# Nanobody substitutions against a YlxR family protein

The most distinctive residue at this site is a proline in a target loop, with several of the nanobody's side chains gathered around its ring. The target is a YlxR family protein from Glycomycetaceae, possibly just one domain of it. All structures and binding effects here are computed rather than measured, so they may be mistaken.

Target sequence: MKQTKGAARVRSPREEVDLPVVRNARPIRTCAGCRKRTTADRLLRIVADPTSRTGGEPVRLLPDPKRRLSGRGVHVHRSGQCLELALRKRALGRALRVEGKVDAGAVRTFFDSEA

Starting nanobody: QVQLVESGGGLVQAGGSLRLSCGASGTVSGLAAMGWYRQASGKQRELVASITTGGYTRYADSVKGRFTISRDNAKNTVYLQMNSLKPEDTAVYYCKAWLNRGGRIVDYWGQGTQVTVSS

Structure prediction before any mutation:
């Protein structure tokens, strides 16, 4: 009876160098302005202020940098260019299910305070 | 299926203070904000102050600097500290809660509490 020894698969030593570790990685999200995908930490989450959805006034958009506000959110690069592009395309209101106009003043102020 | 119970209303002299409380109970999942409206006799109900669960506030211009809204994160309770009260602050004050339910905002109202400011 012949002993057949199959080829043993040699496991390579685990690579000792640190791989790029995506520490604090955020999920991938799409910027509503430019439509490019990136990690959530490069984007600002924006939500609609639930208290302004009634009364006929534009709905206030709230910056949510700590991702603590409840409800539907939309993401934009933390730049005024992407914000204004998303506003011109009406992408923020559509994504947030806002009927009517939005008020982006608080978000603009947030970006100005970071400039 | 949400109940809002206001307390703290009453009669106070001009320049005085009151603190309103509103507790929310029942099926409160999805709570997004709480706040206060008021309605003076013969006028439309108006926002006084609101606060989101993330701490964003709104105030009517007429109460800025005099009224402060706050929230107890643990108890689904909102407070309105009303200082430097004026006769024109006389109204029924209503608590309101905004809840996220299935992508919609659903709101609930309290029964109201009378605040009367005498000169």
């Amino acid at each position: 009876m012949k002993q057949t020894k199959g080829a043993a698969r040699v496991r390579s030593p685990r690579e000792e160098v640190d791989l790029p570790v995506v520490r604090n990685a955020r999920p991938i999200r799409t910027c509503a302005g430019c439509r490019k995908r990136t990690t959530a930490d490069r984007l600002l989450r924006i939500v609609a202020d639930p208290t302004s959805r009634t009364g006929g006034e534009p709905v206030r958009l709230l910056p949510d940098p700590k991702r603590r506000l409840s409800g539907r959110g939309v993401h934009v690069h933390r730049s005024g260019q992407c914000l204004e592009l998303a506003l011109r395309k009406r992408a923020l209101g559509r994504a947030l299910r806002v009927e009517g106009k939005v008020d982006a003043g608080a978000v603009r102020t947030f970006f100005d305070s970071e400039a | 299926q949400v109940q809002l119970v206001e307390s703290g209303g009453g009669l106070v002299q001009a320049g005085g203070s009151l603190r309103l409380s509103c507790g929310a109970s029942g099926t409160v999942s999805g709570l997004a904000a709480m706040g206060w409206y008021r309605q003076a006799s013969g006028k439309q109900r108006e926002l006084v102050a609101s606060i989101t669960t993330g701490g964003y506030t709104r105030y009517a211009d007429s109460v800025k600097g005099r009224f402060t809204i706050s929230r107890d994160n643990a108890k689904n309770t909102v407070y309105l500290q009303m200082n430097s009260l004026k006769p024109e602050d006389t109204a029924v004050y209503y608590c309101k809660a905004w809840l996220n339910r299935g992508g919609r905002i659903v709101d609930y109202w309290g029964q109201g509490t009378q605040v009367t400011v005498s000169s």

Numbering runs sequentially along each chain, without an antibody scheme, and every substitution is in the binder.

At the start, binder Ala32 (CDR1), Trp98 and Ile105 (both CDR3) surround that proline, Pro50. In CDR2, Ser50 and Arg58 hydrogen-bond to target Thr51, the Thr57 backbone bonds to target Arg60, and Tyr56 lies against target Leu62, Pro63 and Leu69. CDR3's Asn100 hydrogen-bonds to target Ser70.

## 1. Arg58Tyr

The Arg58Tyr substitution is predicted to reduce affinity for the target. Arginine sits near the like charge of target Arg60, but it also hydrogen-bonds to target Thr51, backbone included. Tyrosine keeps only the Arg60 contact, while binder Tyr56 and Asn100 lose hydrogen bonds too. Those losses probably outweigh any relief from repulsion, and Arg58 stays.

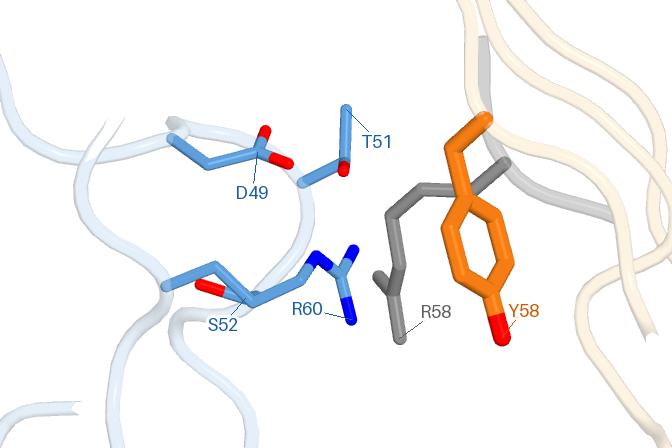
Arg58Tyr near target Thr51 and Arg60, with the old side chain gray, the new one orange and target residues blue. Each close-up shows one of several predicted models, with close polar atoms joined by dashes; the description keeps to bonds found in a majority of the models.

## 2. Tyr56Lys

Provided Tyr56Lys is present, the binder's modelled hold on the target loosens sharply. Tyrosine covers target Leu62, Pro63 and Leu69 and hydrogen-bonds to the Pro63 backbone. With lysine, the binder cannot be placed reliably. A flexible, charged chain seems a poor replacement for a ring on this nonpolar patch, so the starting design stands.

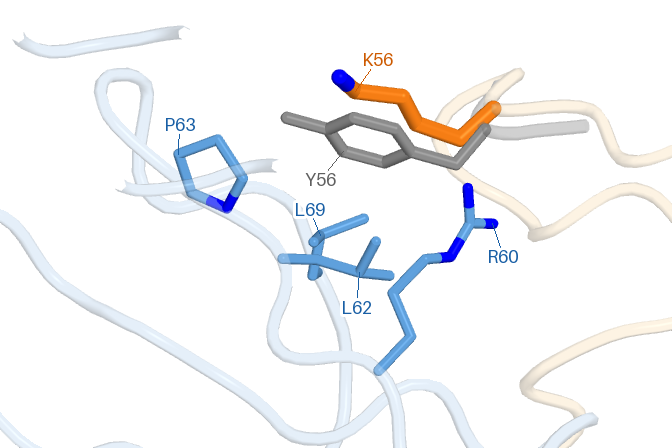
Tyr56Lys overlaid on the earlier pose, beside target Arg60, Leu62, Pro63 and Leu69.

## 3. Thr52Asp and Gly54Leu

When you put Thr52Asp and Gly54Leu into CDR2, predicted affinity falls steeply. Thr52 originally grazes target Asp49, Pro50, Leu62 and Leu69, and Gly54 just reaches Leu69. The variant has no dependable binding geometry. A carboxylate among nonpolar groups and near Asp49 could be costly, but the two effects can't be separated. Neither substitution is kept.

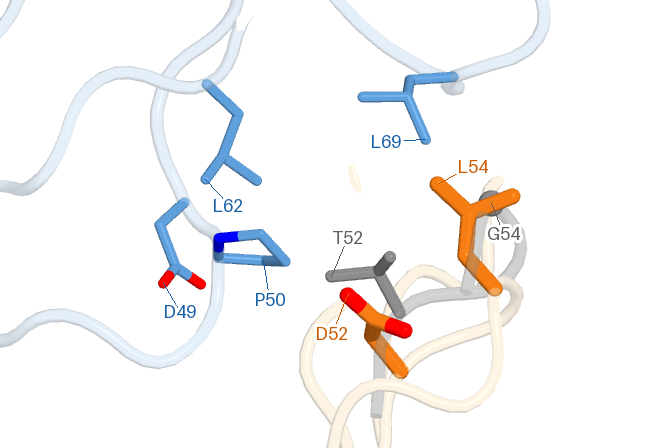
Thr52Asp and Gly54Leu with target Asp49, Pro50, Leu62 and Leu69.

## 4. Tyr56Asn

The Tyr56Asn substitution lowers computed affinity. Asparagine still meets target Leu62, but gives up tyrosine's contacts with Pro63 and Leu69, including the backbone hydrogen bond. The short polar amide apparently covers too little of the patch, and tyrosine remains.

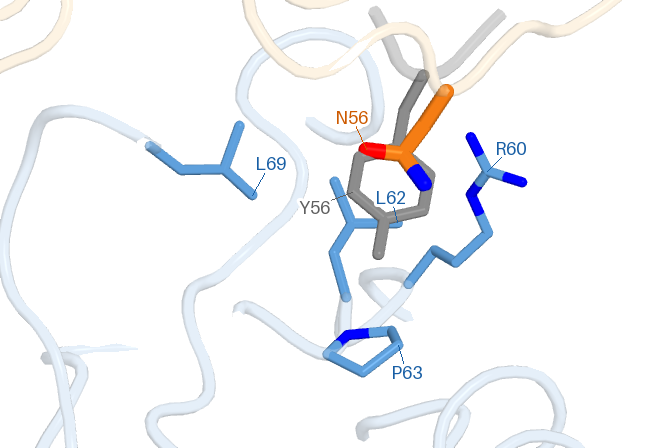
Tyr56Asn beside target Leu62, Pro63 and Leu69.

## 5. Ala32Tyr and Trp98Met

With Ala32Tyr and Trp98Met present, the binder's grip is expected to loosen greatly. Both original residues touch target Pro50, and Trp98 also bonds to its backbone and rests against target Thr51. No convincing complex emerges for the variant. Crowding by tyrosine or loss of the broad indole ring could each be responsible, and both substitutions are dropped.

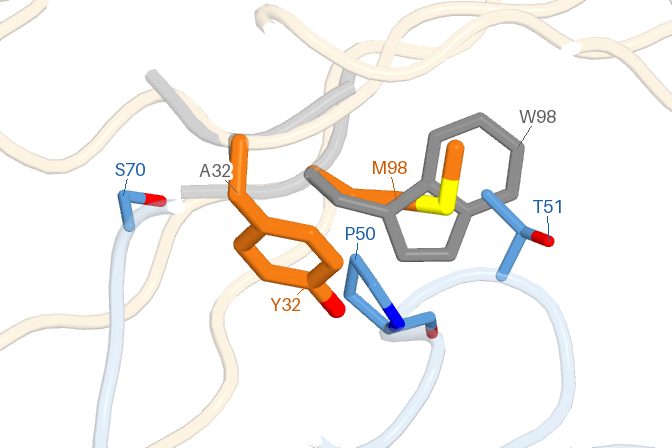
Ala32Tyr and Trp98Met overlaid on the earlier pose, around target Pro50, Thr51 and Ser70.

## 6. Gly54Ile

Put Gly54Ile into the binder and predicted affinity rises. Glycine has no side chain and only brushes target Leu69, whereas isoleucine nestles against target Asp64, Arg68 and Leu69. It probably fills unused space, since even charged residues offer nonpolar carbons to lean on.

Elsewhere, binder Tyr56 leaves Leu69, the Gly30 backbone gains a hydrogen bond to target Ser70, and Asn100 meets target Gly71. This becomes the best design so far.

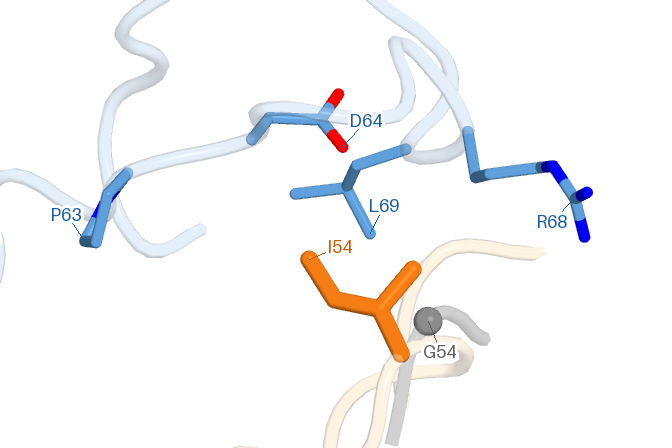
Gly54Ile among target Pro63, Asp64, Arg68 and Leu69.

## 7. Tyr56Glu

The Tyr56Glu substitution greatly reduces modelled affinity relative to the Ile54 design. Glutamate forms a salt bridge with target Arg60 and still touches Leu62, but loses both the packing and the hydrogen bond at Pro63. An ion pair apparently can't pay for removing the ring from this patch, so the variant is set aside.

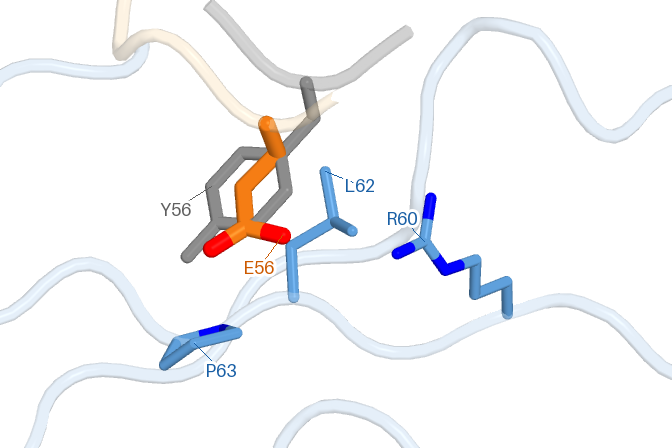
Tyr56Glu with target Arg60, Leu62 and Pro63.

## 8. Asn100Asp and Gly103Asp

Provided CDR3 carries Asn100Asp and Gly103Asp, the predicted hold loosens. Asn100 lies against target Gly71, while aspartate touches target Ser70 and hydrogen-bonds to the Gly71 backbone. Position 103 makes no lasting contact either way, and binder Gly30 loses its bond to Ser70. With one hydrogen bond traded for another, the contacts don't clearly explain the drop. The pair is discarded.

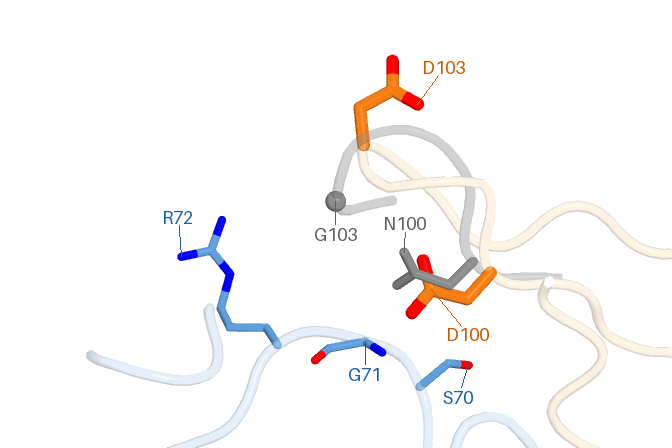
Asn100Asp and Gly103Asp with target Ser70, Gly71 and Arg72.

## 9. Tyr56Asp

When you put Tyr56Asp into the binder, computed affinity falls a long way. Aspartate retains target Leu62 but loses Pro63, and it forms no salt bridge with Arg60. Binder Gly30 and Asn100 also let go of target Ser70 and Gly71. Asparagine costs less at this position, albeit in the starting design, which suggests that charge adds to the penalty for losing the ring. Tyr56 stays.

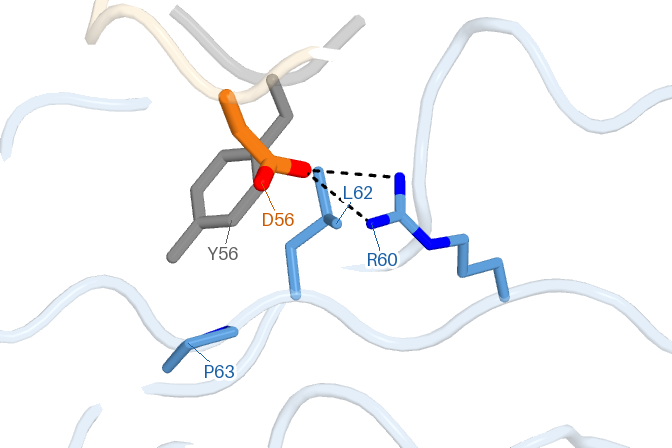
Tyr56Asp next to target Arg60, Leu62 and Pro63.

## 10. Leu31Tyr and Asn100Phe

The Leu31Tyr and Asn100Phe substitutions together reduce predicted affinity. Phenylalanine broadens position 100's contact from target Gly71 to include Leu69 and Ser70. Meanwhile, Tyr31 lacks even leucine's faint contact with Ser70, and binder Gly30's bond to that serine disappears. Wider contact doesn't guarantee a gain, though either substitution could be the cause here. Neither is carried forward.

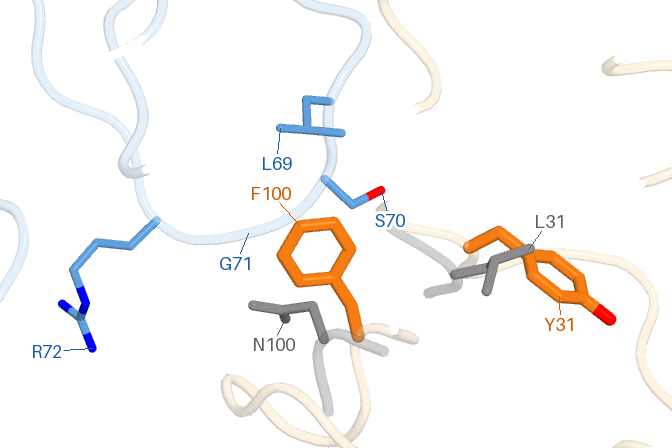
Leu31Tyr and Asn100Phe with target Leu69, Ser70, Gly71 and Arg72.

## 11. Arg58Tyr alongside Ile54

With Arg58Tyr in the Ile54 design, the binder's hold is expected to loosen. Tyrosine preserves contact with target Arg60 but loses arginine's hydrogen bond to the target Thr51 backbone. Binder Tyr56 regains target Leu69, yet the backbone bonds from Thr57 to Arg60 and from Gly30 to Ser70 vanish. Both backgrounds suggest that arginine's hydrogen bonding matters, and it is retained.

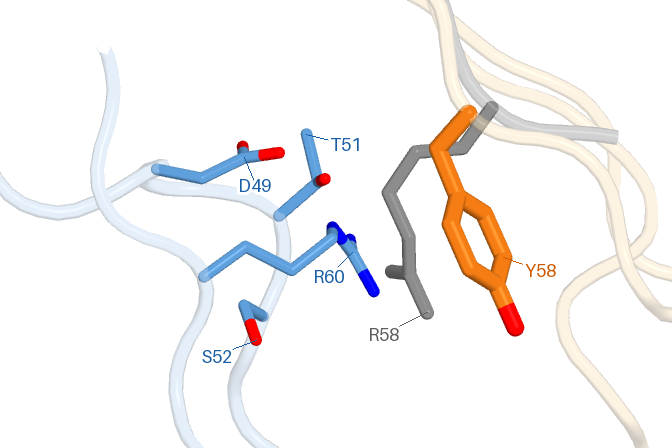
Arg58Tyr with target Asp49, Thr51, Ser52 and Arg60.

## 12. Asn100Leu

Put Asn100Leu into the binder and modelled affinity falls. Contact shifts from target Gly71 to Ser70, and binder Gly30 again loses its hydrogen bond. A serine-glycine stretch offers mostly backbone and a hydroxyl, so it may suit a neutral amide better than a greasy side chain. Asn100 stays.

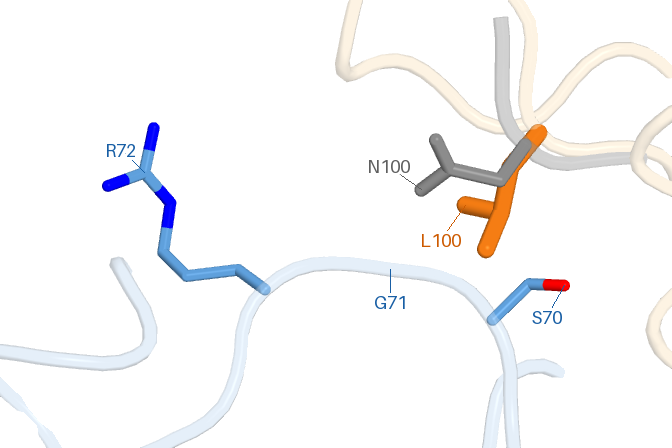
Asn100Leu beside target Ser70, Gly71 and Arg72.

## 13. Ile54Lys

The Ile54Lys substitution is predicted to cut affinity severely. Isoleucine fits against target Asp64, Arg68 and Leu69, while the lysine variant has no trustworthy bound position. You might expect lysine to pair with Asp64, but it would also bring positive charge near Arg68 and replace a compact nonpolar group. That may explain the result, and Ile54 remains.

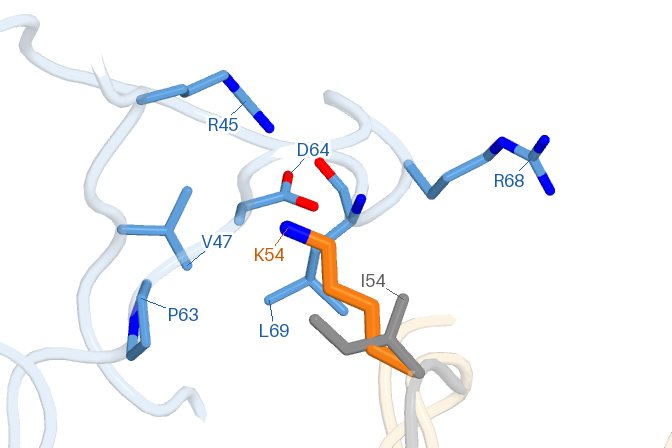
Ile54Lys overlaid on the earlier pose, near target Asp64, Arg68 and Leu69.

## 14. Thr52Gly

Provided Thr52Gly is present, the computed hold weakens drastically. Threonine only skims target Asp49, Pro50, Leu62 and Leu69, yet without its side chain the binding arrangement becomes uncertain. Those light contacts don't account for so large an effect. Glycine may leave a gap or make CDR2 too flexible, and it is not kept.

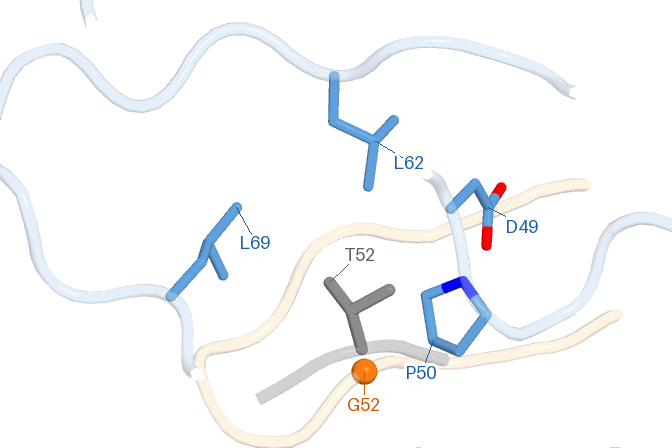
Thr52Gly amid target Asp49, Pro50, Leu62 and Leu69.

## 15. Tyr56Phe

When you put Tyr56Phe into the binder, predicted affinity rises. Phenylalanine keeps the ring against target Leu62 and Pro63, and the hydrogen bond to the Pro63 backbone goes away along with the hydroxyl. The ring therefore looks like the useful part. Perhaps burying the hydroxyl costs more in lost water contacts than its bond repays. The variant with Ile54 and Phe56 is now the best design so far.

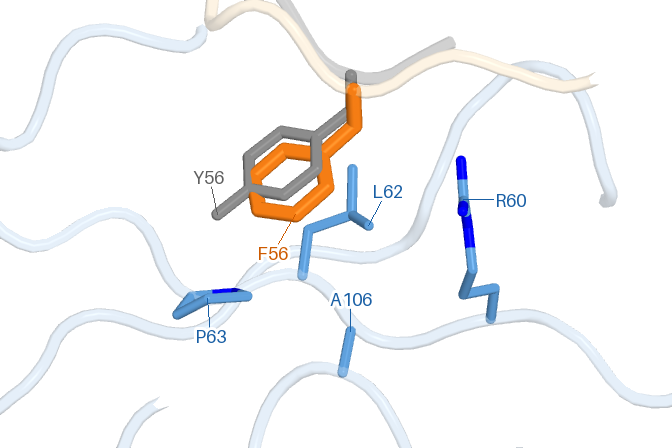
Tyr56Phe with target Arg60, Leu62, Pro63 and Ala106.

## 16. Phe56Ser

The Phe56Ser substitution sharply reduces expected affinity. Serine touches target Leu62 but no longer reaches Pro63, and a new contact between binder Thr52 and target Pro50 doesn't compensate. As with the other polar replacements for the ring, poor coverage of the nonpolar patch is the likely cause. Phe56 is retained.

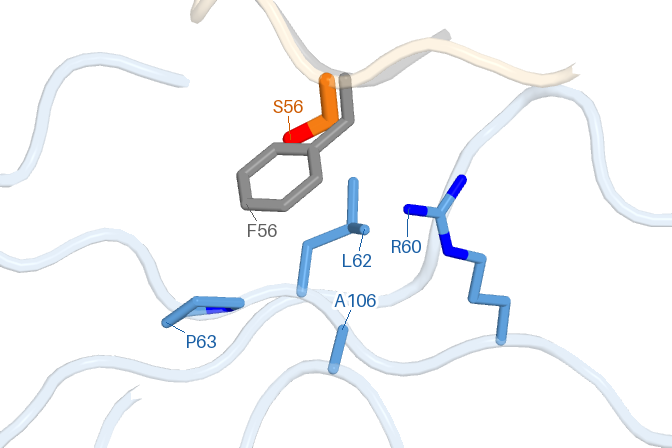
Phe56Ser beside target Leu62, Pro63 and Ala106.

## 17. Ala32Leu and Thr52Val

With Ala32Leu and Thr52Val present, the binder's modelled hold tightens. Leucine keeps alanine's contact with target Pro50 and extends to Leu69. Valine swaps threonine's hydroxyl for a methyl, adding target Leu62 to the Leu69 contact that Thr52 has by this stage.

Binder Arg58 loses some packing against target Thr51, and Asn100 loses a hydrogen bond to the target Ser70 backbone. Fuller nonpolar packing plausibly outweighs these losses, though neither substitution can be credited alone. Both join the best design so far.

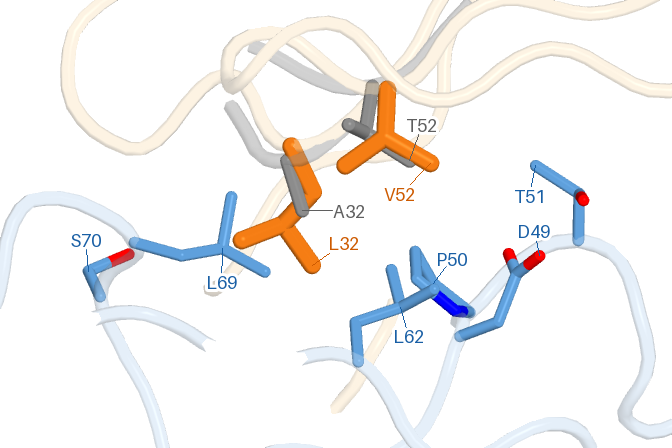
Ala32Leu and Thr52Val around target Pro50, Leu62 and Leu69.

## 18. Ala33Leu and Val52Ser

Put Ala33Leu and Val52Ser into the binder and predicted affinity plunges. Ala33 in CDR1 sits at the fringe of target Pro50 and Thr51, while Val52 contacts target Leu62 and Leu69. The variant can't be positioned with any assurance. Leucine may be too large for its spot, serine may be too small and polar, or both may contribute. Neither is adopted.

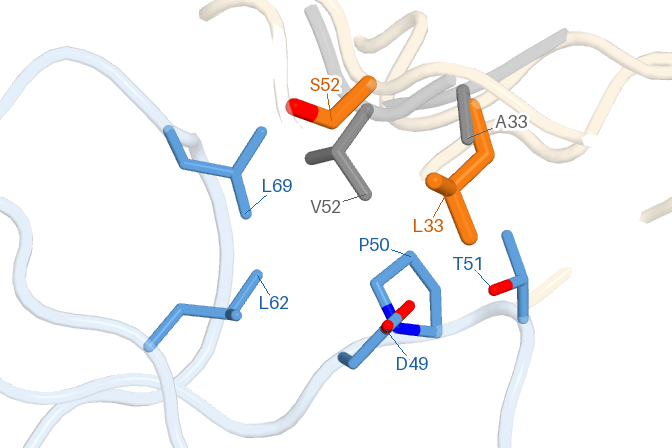
Ala33Leu and Val52Ser overlaid on the earlier pose, with target Pro50, Thr51, Leu62 and Leu69.

## 19. Val52Tyr

The Val52Tyr substitution greatly reduces computed affinity. Valine fits against target Leu62 and Leu69, but tyrosine yields no reliable complex, probably because its ring is too bulky. Together with the glycine result, this suggests a narrow size window at position 52. Val52 stays.

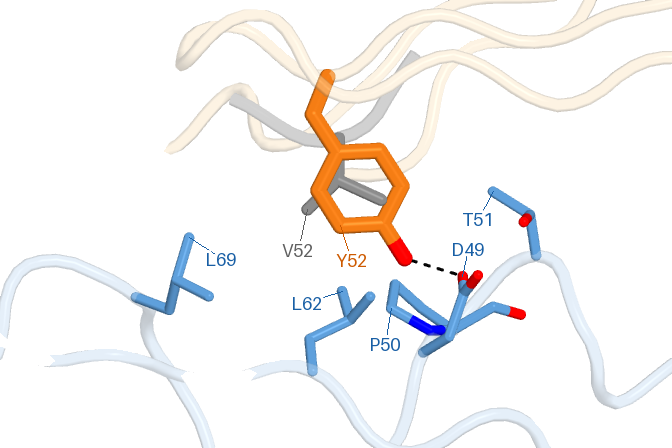
Val52Tyr among target Asp49, Pro50, Leu62 and Leu69.

## What this target wants from a binder

The best design overall is variant 17, carrying Ala32Leu, Thr52Val, Gly54Ile and Tyr56Phe. It is predicted to bind far better than the starting nanobody, and its interface is modelled with confidence.

Final sequence: QVQLVESGGGLVQAGGSLRLSCGASGTVSGLLAMGWYRQASGKQRELVASIVTIGFTRYADSVKGRFTISRDNAKNTVYLQMNSLKPEDTAVYYCKAWLNRGGRIVDYWGQGTQVTVSS

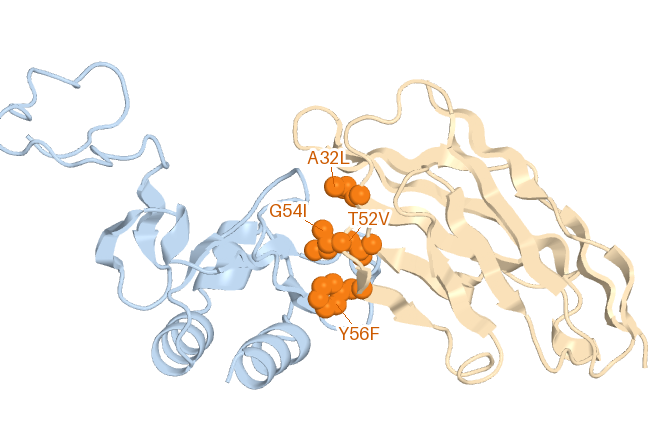
The final complex, with the target pale blue, the binder pale orange and side chains that differ from the start as orange spheres.

The predictions favor well-fitted nonpolar side chains over target Pro50, Leu62, Pro63 and Leu69. That means an aromatic ring at binder position 56, preferably phenylalanine, and isoleucine at 54. It also means a small branched residue at 52 and leucine at 32, although Val52 and Leu32 are supported only as a pair. Binder Trp98 and Ile105 complete the cover over Pro50, but neither is tested alone.

Around that core, the predictions favor keeping the polar contacts. Binder Arg58 hydrogen-bonds to target Thr51 and, in the final design, lies against Ser52 and Arg60 and forms a salt bridge with Glu57. Binder Ser50 bonds to target Thr51, the Thr57 backbone bonds to target Arg60, and Asn100 rests against target Ser70.

They argue against charged or small polar residues at binder position 56, lysine at 54, glycine or tyrosine at 52, tyrosine at 58 and leucine at 100. At this site, a new salt bridge or hydrogen bond is not expected to make up for lost nonpolar fit.